# Reshaping a minibinder against a DUF4265 protein

Target, a DUF4265 domain-containing protein from Gammaproteobacteria (possibly a single domain of it): MNVNDEYVKVTFPLKRDKNGYPPTDYESIWTKKNNENHYIIDNIPFYIYGISKGDSVIFHLEQGEYFVSKITQRGGHSTFRVYVFNQKNLNSILKKIQQLGCFTSSSTNSTYFSLDVPPSIDLSIIDNYLSNLTISGIIEYEDACIQHKGISKNRKLECESLFNIIFKGSP

Starting binder, 70 residues: MRKVNPLTLADILGLHDDNGRDEPRDSSPSALRFWNSPEGRALIAFAETEAGRRAYAQAAVERLRRRRRR

The two are predicted to dock like this:
Amino acid sequence: MNVNDEYVKVTFPLKRDKNGYPPTDYESIWTKKNNENHYIIDNIPFYIYGISKGDSVIFHLEQGEYFVSKITQRGGHSTFRVYVFNQKNLNSILKKIQQLGCFTSSSTNSTYFSLDVPPSIDLSIIDNYLSNLTISGIIEYEDACIQHKGISKNRKLECESLFNIIFKGSP
Amino acid sequence: MRKVNPLTLADILGLHDDNGRDEPRDSSPSALRFWNSPEGRALIAFAETEAGRRAYAQAAVERLRRRRRR
């Protein structure tokens, strides 16, 4: 029994590809209970697709650990993953991302990070910035979860389908 | 190996920020069981080398590229 229910760590199973990526079978993410007793994803997800910081989840206890059962509400955040090829460019890129109103999560000084785009930020501005860096060979990036309005339904559904594959009970 | 910067060991183990909480994300029972399994131990041993961390960086870049090209 968790004595303090304000924060609950929830776990997602992951599926590794033939190259062994991601290099783990699970990702755990903190949630925070809001005033309506909903548990809200409180970290920027790094490996799992189709879910963002700000989304609400329900979960179940299994062998002393909380596993996510489903997403119950969307918080409107979009998530990217970004790899920066040259360490010398990292700090300027992180500073520009912050100036555009976005947030990042990584290990210290890593060139590989997840990127949170709050719902109030125009996705096209950050998306165009990242696309230009990709065209220039400075980074690679991917959609992890796209929730912003004005984005094609197929782009949004691609990430959600990856999430749903994990929760179909495959081993 | 191709010339990408290696990931850190922390990246491979999933040791990202915990929003200042006392218990980090990587301490979940499932994560600990995996890292203590024969497969997990082999992954850690490989990741403790620069060549291994570079190989994981290359795998990540290839995944990002594949998803971006669509």

The site was broad. The binder's N-terminal region lay against the target's Tyr83, Phe85 and Ser107, its long central loop ran past Asn43 and Trp30, and its last helix faced the acidic Glu140 and Glu142. No experiment stands behind these structures or outcomes; all are predictions.

Each round made a few swaps in the template, the best design so far. Swapped residues belong to the binder, and the partners they touch belong to the target.

## The central loop and its surroundings

Round 1 made R25N, S28G and A60F. Arg25 had rested on the target's Ser28 and Asn43, binder Ser28 had hydrogen-bonded to target Ser28 and Glu65, and Ala60 had touched Tyr112. With these swaps, binding would probably be improved, and the variant became the template. Phe60 reached Tyr21, Pro23, Tyr47 and Tyr112, while Asn25 made little contact and Gly28 kept a backbone bond to target Ser28. Filling an aromatic patch plausibly helped, though no swap was tested alone.

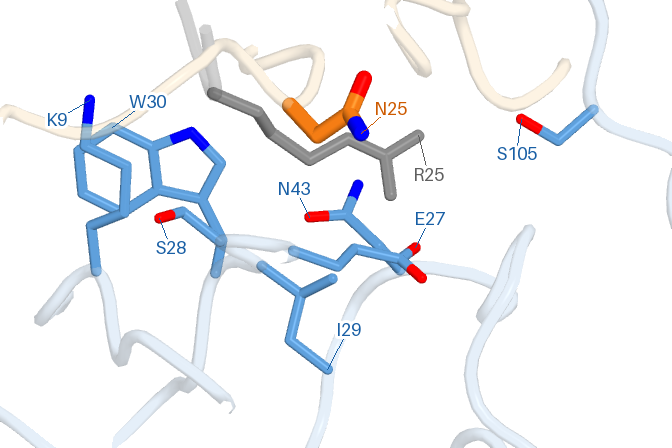
R25N near target Ser28, Trp30 and Asn43, with the old side chain gray, the new one orange and target residues blue. The close-ups each come from a single predicted structure, whose polar contacts are dashed; the description keeps to bonds found in a majority of the models.

Round 2 tried D18N and A31E. Asp18 had hydrogen-bonded to Asn43, Ser105 and the Ile44 backbone; Ala31 had grazed Tyr26. The predicted effect on binding: impairment. Glu31 gained hydrogen bonds to target Ser28, but Asn18 lost the aspartate's network. An amide replaces one acceptor oxygen with a donor, which may have suited this site poorly.

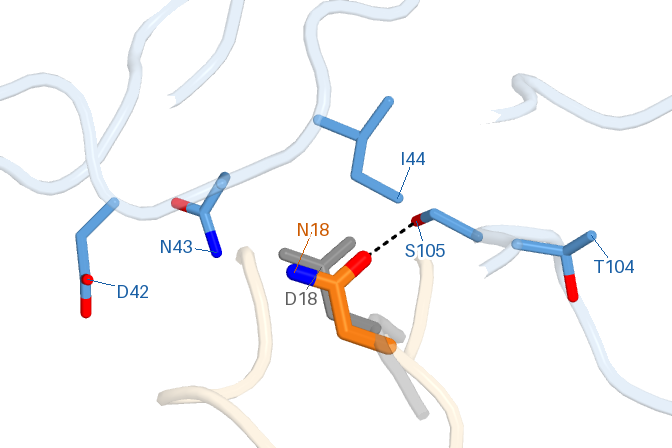
D18N beside target Asn43, Ile44 and Ser105.

Round 3 paired D17N with D18T. Asp17 had bonded through its backbone to Ser105 and Ser106, next to the Asp18 network. Here is what the pair did in the model: it lowered affinity sharply. Both new residues only brushed the target, suggesting that this stretch of loop had lost its anchor.

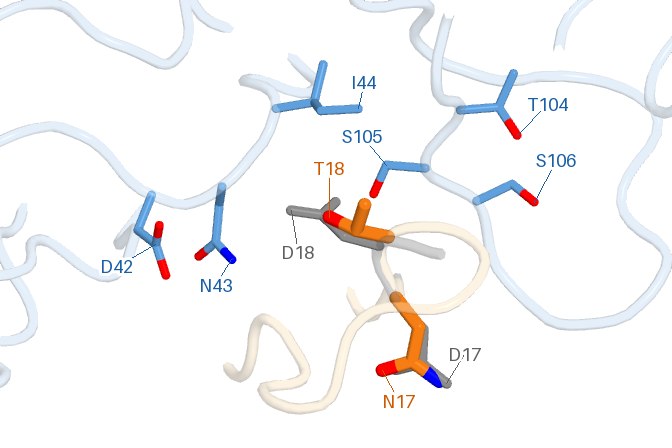
D17N and D18T near target Asn43, Ser105 and Ser106.

Round 4 combined D26E, G28D and R70N. Asp26 had formed a salt bridge with Lys9, Gly28 had its backbone bond, and Arg70 had no stable partner. In this variant, predicted binding was far weaker than in the template. No reliable pose emerged, so the cause stayed uncertain, though replacing glycine can restrict a loop's shape.

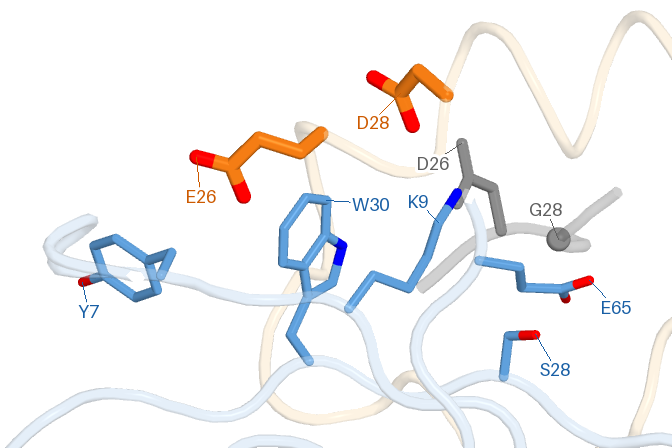
D26E and G28D laid onto the earlier pose, near target Lys9, Ser28 and Glu65.

## The helices and their flanks

Round 5 made L7F, I12A and S30A. Leu7 had packed against Tyr83 and Tyr112, Ile12 against Pro23, and Ser30 had hydrogen-bonded to Glu65. With these swaps, binding would probably be badly compromised. Phe7 and Ala12 held no lasting contact, and Ala30 lost the side-chain bond. One hydrophobic residue may have become too bulky and the other too small.

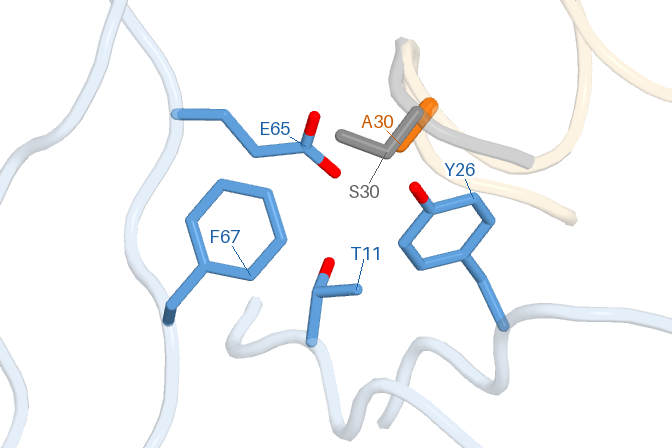
S30A beside target Tyr26 and Glu65.

Round 6 introduced E23Y, P29R and R63K. Glu23 had skimmed Trp30 and Asn43, Pro29 had leaned on Glu65, and Arg63 had lain against Tyr21 and Tyr49, hydrogen-bonding to the latter. The computed verdict: severe impairment. The complex could not be modelled with confidence. Lysine lacks the flat guanidinium group that suits aromatic neighbours, but any of the three could have been responsible.

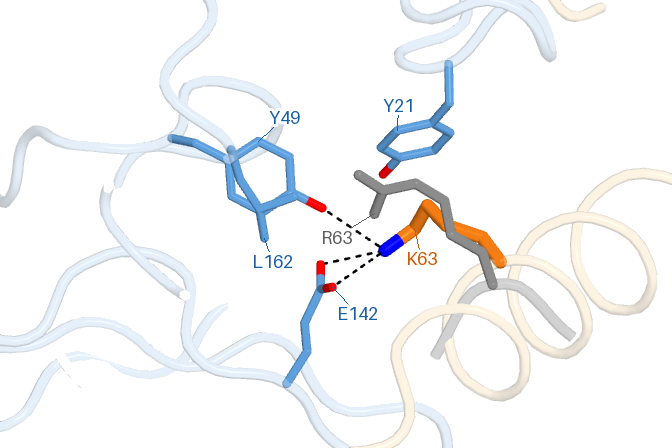
R63K near target Tyr21 and Tyr49.

Round 7 tested W35T, R67F and R70Y. Trp35 had packed on Thr24, and Arg70 had been free. Arg67 had salt-bridged Glu142 and Glu158, bonded to the Asp143 backbone and touched Leu162. Together the swaps lowered predicted affinity. Tyr70 found Ile135, but Thr35 lost contact and Phe67 kept only Leu162. Placing a neutral ring among acids probably contributed.

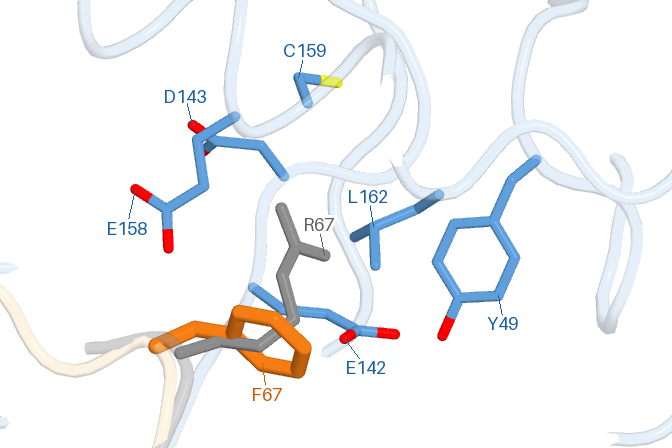
R67F among target Glu142, Asp143, Glu158 and Leu162.

Round 8 changed the same arginine, with R67K alongside D11F. Asp11 had hydrogen-bonded to Ser107 and Ser110 and, through its backbone, to Tyr47. This variant's modelled binding was much weaker than the template's. Lys67 still paired with Glu142 but not Glu158. Phe11 traded its hydrogen bonds for packing on Tyr112, and nearby N-terminal contacts fell away. Both positions seemed to need side chains able to engage several polar partners.

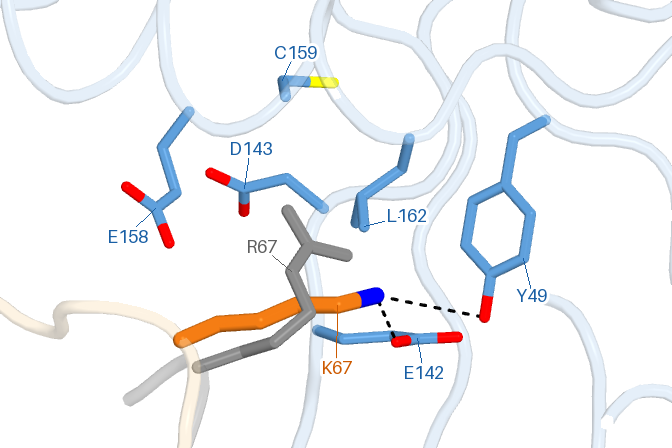
R67K near target Glu142, Glu158 and Leu162.

## The loop facing the target's Asp42 and Asn43

Round 9 made R2F, N19S and R21N. Arg2 had no regular partner, Asn19 had bonded backbone to backbone with Thr104, and Arg21 had salt-bridged Asp42. With these swaps, binding would probably be greatly compromised. No trustworthy pose remained to explain why, although asparagine could not have kept the charge pair.

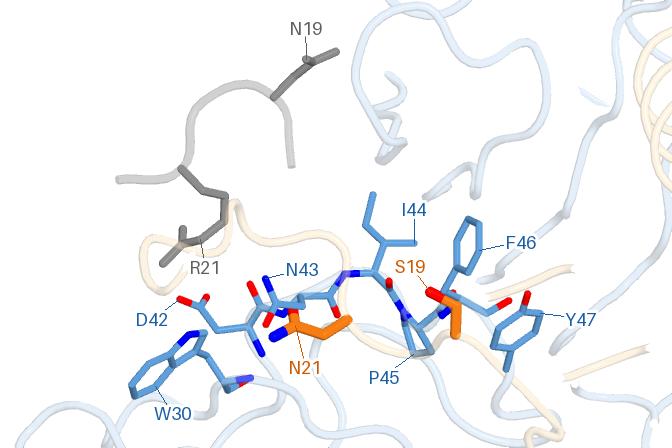
N19S and R21N laid onto the earlier pose, near target Asp42 and Asn43.

Round 10 brought D18A, A57K and R70K. Asp18 had linked Asn43, Ile44 and Ser105, Ala57 had grazed Tyr83, and Arg70 had been unengaged. The expected result: heavy impairment. The binder's placement became uncertain. Alanine offers no side-chain hydrogen bonds, so losing the Asp18 network was one plausible cause.

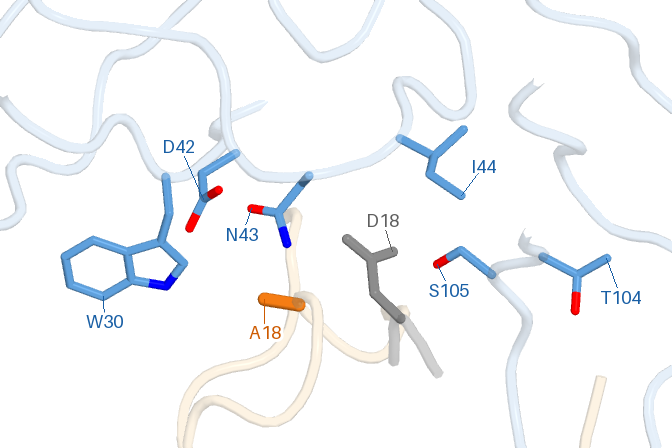
D18A laid onto the earlier pose, beside target Asn43, Ile44 and Ser105.

Round 11 revisited two of those positions and their contacts with D18P and A57K. The pair cut predicted affinity steeply. Pro18 made no steady contact, Lys57 still only grazed Tyr83, and binder His16 lost its bond to Ser105. All four replacements of Asp18 had now accompanied predicted losses, pointing to a need for its carboxylate, though none was made alone.

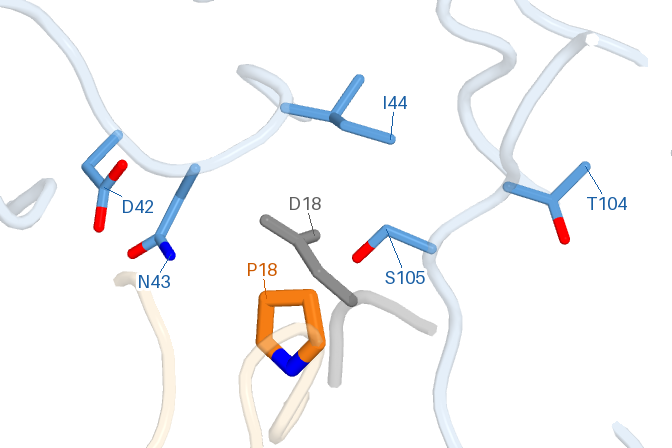
D18P near target Asn43, Ile44 and Ser105.

Round 12 tried N25Y and A57V. Asn25 had lightly touched target Ser28, Trp30 and Asn43, and Ala57 had been just within reach of Tyr83. Here, computed binding was far weaker than in the template. Val57 packed on Tyr83, but Tyr25 found no partner, and binder Leu7 and Thr8 lost contacts. The extra bulk may have shifted the binder's seating.

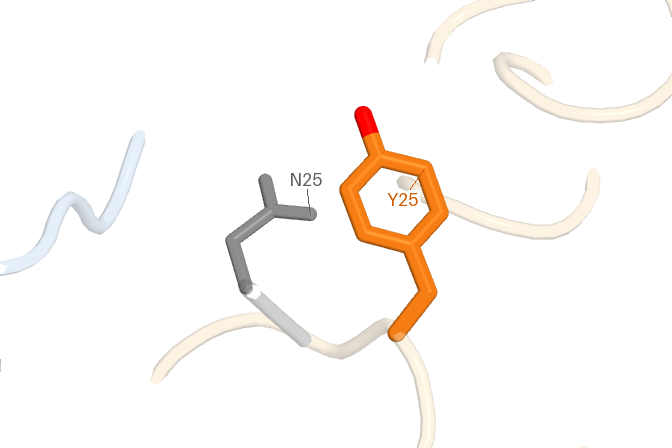
N25Y, with the old binder laid onto the new pose.

## Packing surfaces and edges

Round 13 combined R21N, W35L and V61H. Arg21 had paired with Asp42, Trp35 had covered Thr24, and Val61 had nestled against Tyr83 and Phe85. With these swaps, binding would probably suffer greatly. The prediction settled on no dependable pose. A larger, polar histidine may have fitted poorly against the two rings, but R21N had also featured in round 9's predicted loss.

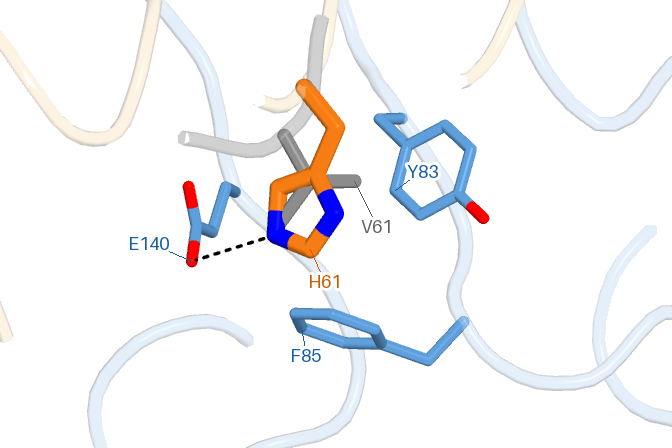
V61H beside target Tyr83 and Phe85.

Round 14 made G14L and A31K. Gly14 had barely met Phe46 and Tyr47, and Ala31 had barely met Tyr26. The forecast for binding: major impairment, with no convincing pose. Such faint contacts did not explain the result; glycine may have allowed a turn that leucine could not adopt.

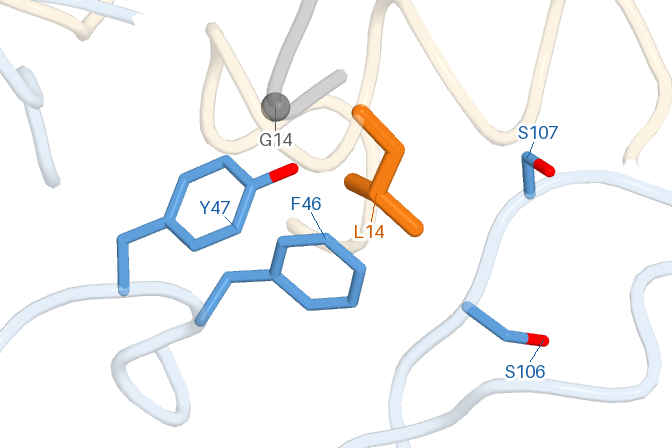
G14L laid onto the earlier pose, near target Phe46 and Tyr47.

Round 15 tested E23P and S30E. Glu23 had sat loosely by Trp30 and Asn43, while Ser30 had packed on Tyr26 and hydrogen-bonded to Glu65. The two swaps reduced modelled affinity. Pro23 packed on Tyr7 and Trp30, and Glu30 reached Phe67, but it also brought its negative charge close to Glu65. Repulsion and the missing hydroxyl bond may have outweighed the added packing.

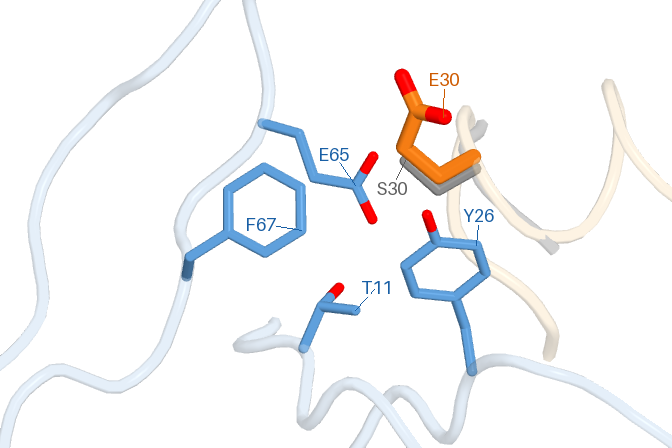
S30E near target Tyr26, Glu65 and Phe67.

Round 16 introduced I12F, E23D and A31L. Ile12 had packed on the target's Pro23, while Glu23 and Ala31 had been marginal. This variant was predicted to bind far more weakly than the template. Phe12 kept that packing and added a backbone bond to Tyr47; Asp23 and Leu31 stayed peripheral. Binder His16 and Asp17 lost bonds to Ser105, but the local contacts offered no clear explanation.

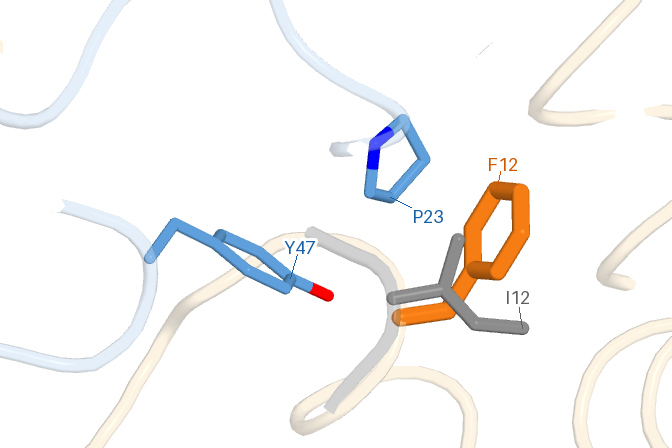
I12F beside target Pro23 and Tyr47.

## The N-terminal stretch and the loop near the target's Lys9

Round 17 made N5E and S27L. Asn5 had bonded through its backbone to Tyr83 and through its side chain to the Phe85 backbone. Ser27 had made a backbone bond to Lys9. With these swaps, binding would probably be improved, and the variant became the new template. Glu5 kept the Tyr83 bond, bonded to the Gln87 backbone and packed on Gln87 and Thr111, while Leu27 preserved the Lys9 bond. Glutamate's longer reach was a plausible reason, though the swaps were never separated.

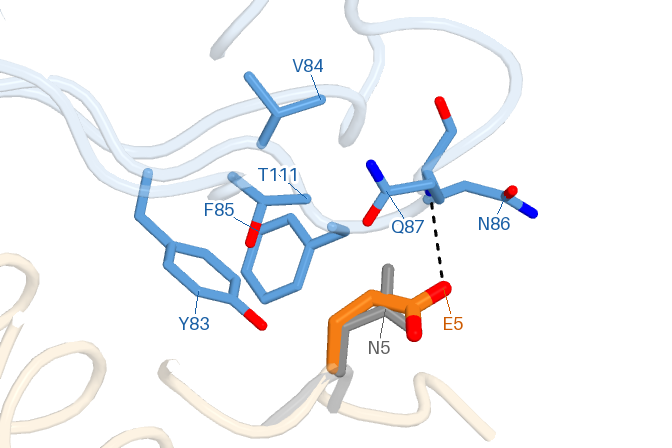
N5E near target Tyr83, Phe85, Gln87 and Thr111.

Round 18 tried E23I and A31R. Glu23 had brushed Tyr7, Trp30 and Asn43, and Ala31 had brushed Tyr26. The predicted effect: strong impairment. Arg31 packed on Tyr26 and Ile23 stayed marginal, while binder Asp17 and Asn19 lost their backbone pairing with Ser106 and Thr104. The swaps may have disturbed the loop from a distance.

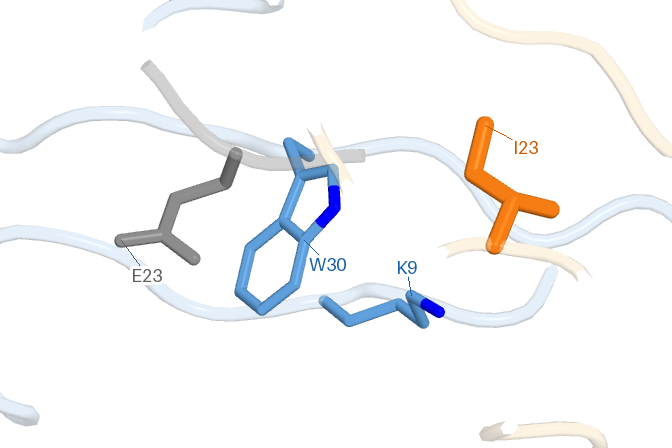
E23I near target Lys9 and Trp30, with the old binder laid onto the new pose.

## The whole interface

The best design came from round 17 and carried N5E, R25N, S27L, S28G and A60F. It was predicted to bind far better than the starting binder, with a confidently modelled interface.

Its sequence: MRKVEPLTLADILGLHDDNGRDEPNDLGPSALRFWNSPEGRALIAFAETEAGRRAYAQAFVERLRRRRRR

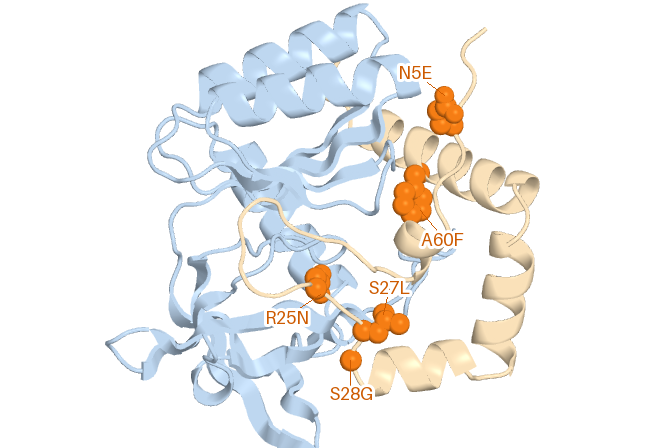
The final complex, with the target pale blue, the binder pale orange and side chains that differ from the start as orange spheres.

Because swaps always came in groups, the preferences at single positions remain inferences. The predictions favored hydrophobic side chains of matching size on the target's ring-rich surfaces: binder Phe60 against Tyr21, Pro23, Tyr47 and Tyr112, with Leu7, Ile12, Trp35 and Val61 supplying further packing.

On polar surfaces, they favored binder Asp11 at Ser107 and Ser110, Asp18 at Asn43, Ile44 and Ser105, Glu5 at Gln87, and Ser30 at Glu65. Arginine suited position 63, beside the target's tyrosines, and position 67, between its Glu142 and Glu158.

They disfavored replacing those aspartates or arginines, even conservatively, placing an acid next to target Glu65, and disturbing the loop's backbone pairing with target Thr104 and Ser106. Lightly engaged positions also called for care, since every variant that altered binder Gly14, Glu23, Ala31 or Ala57 was predicted to bind less well.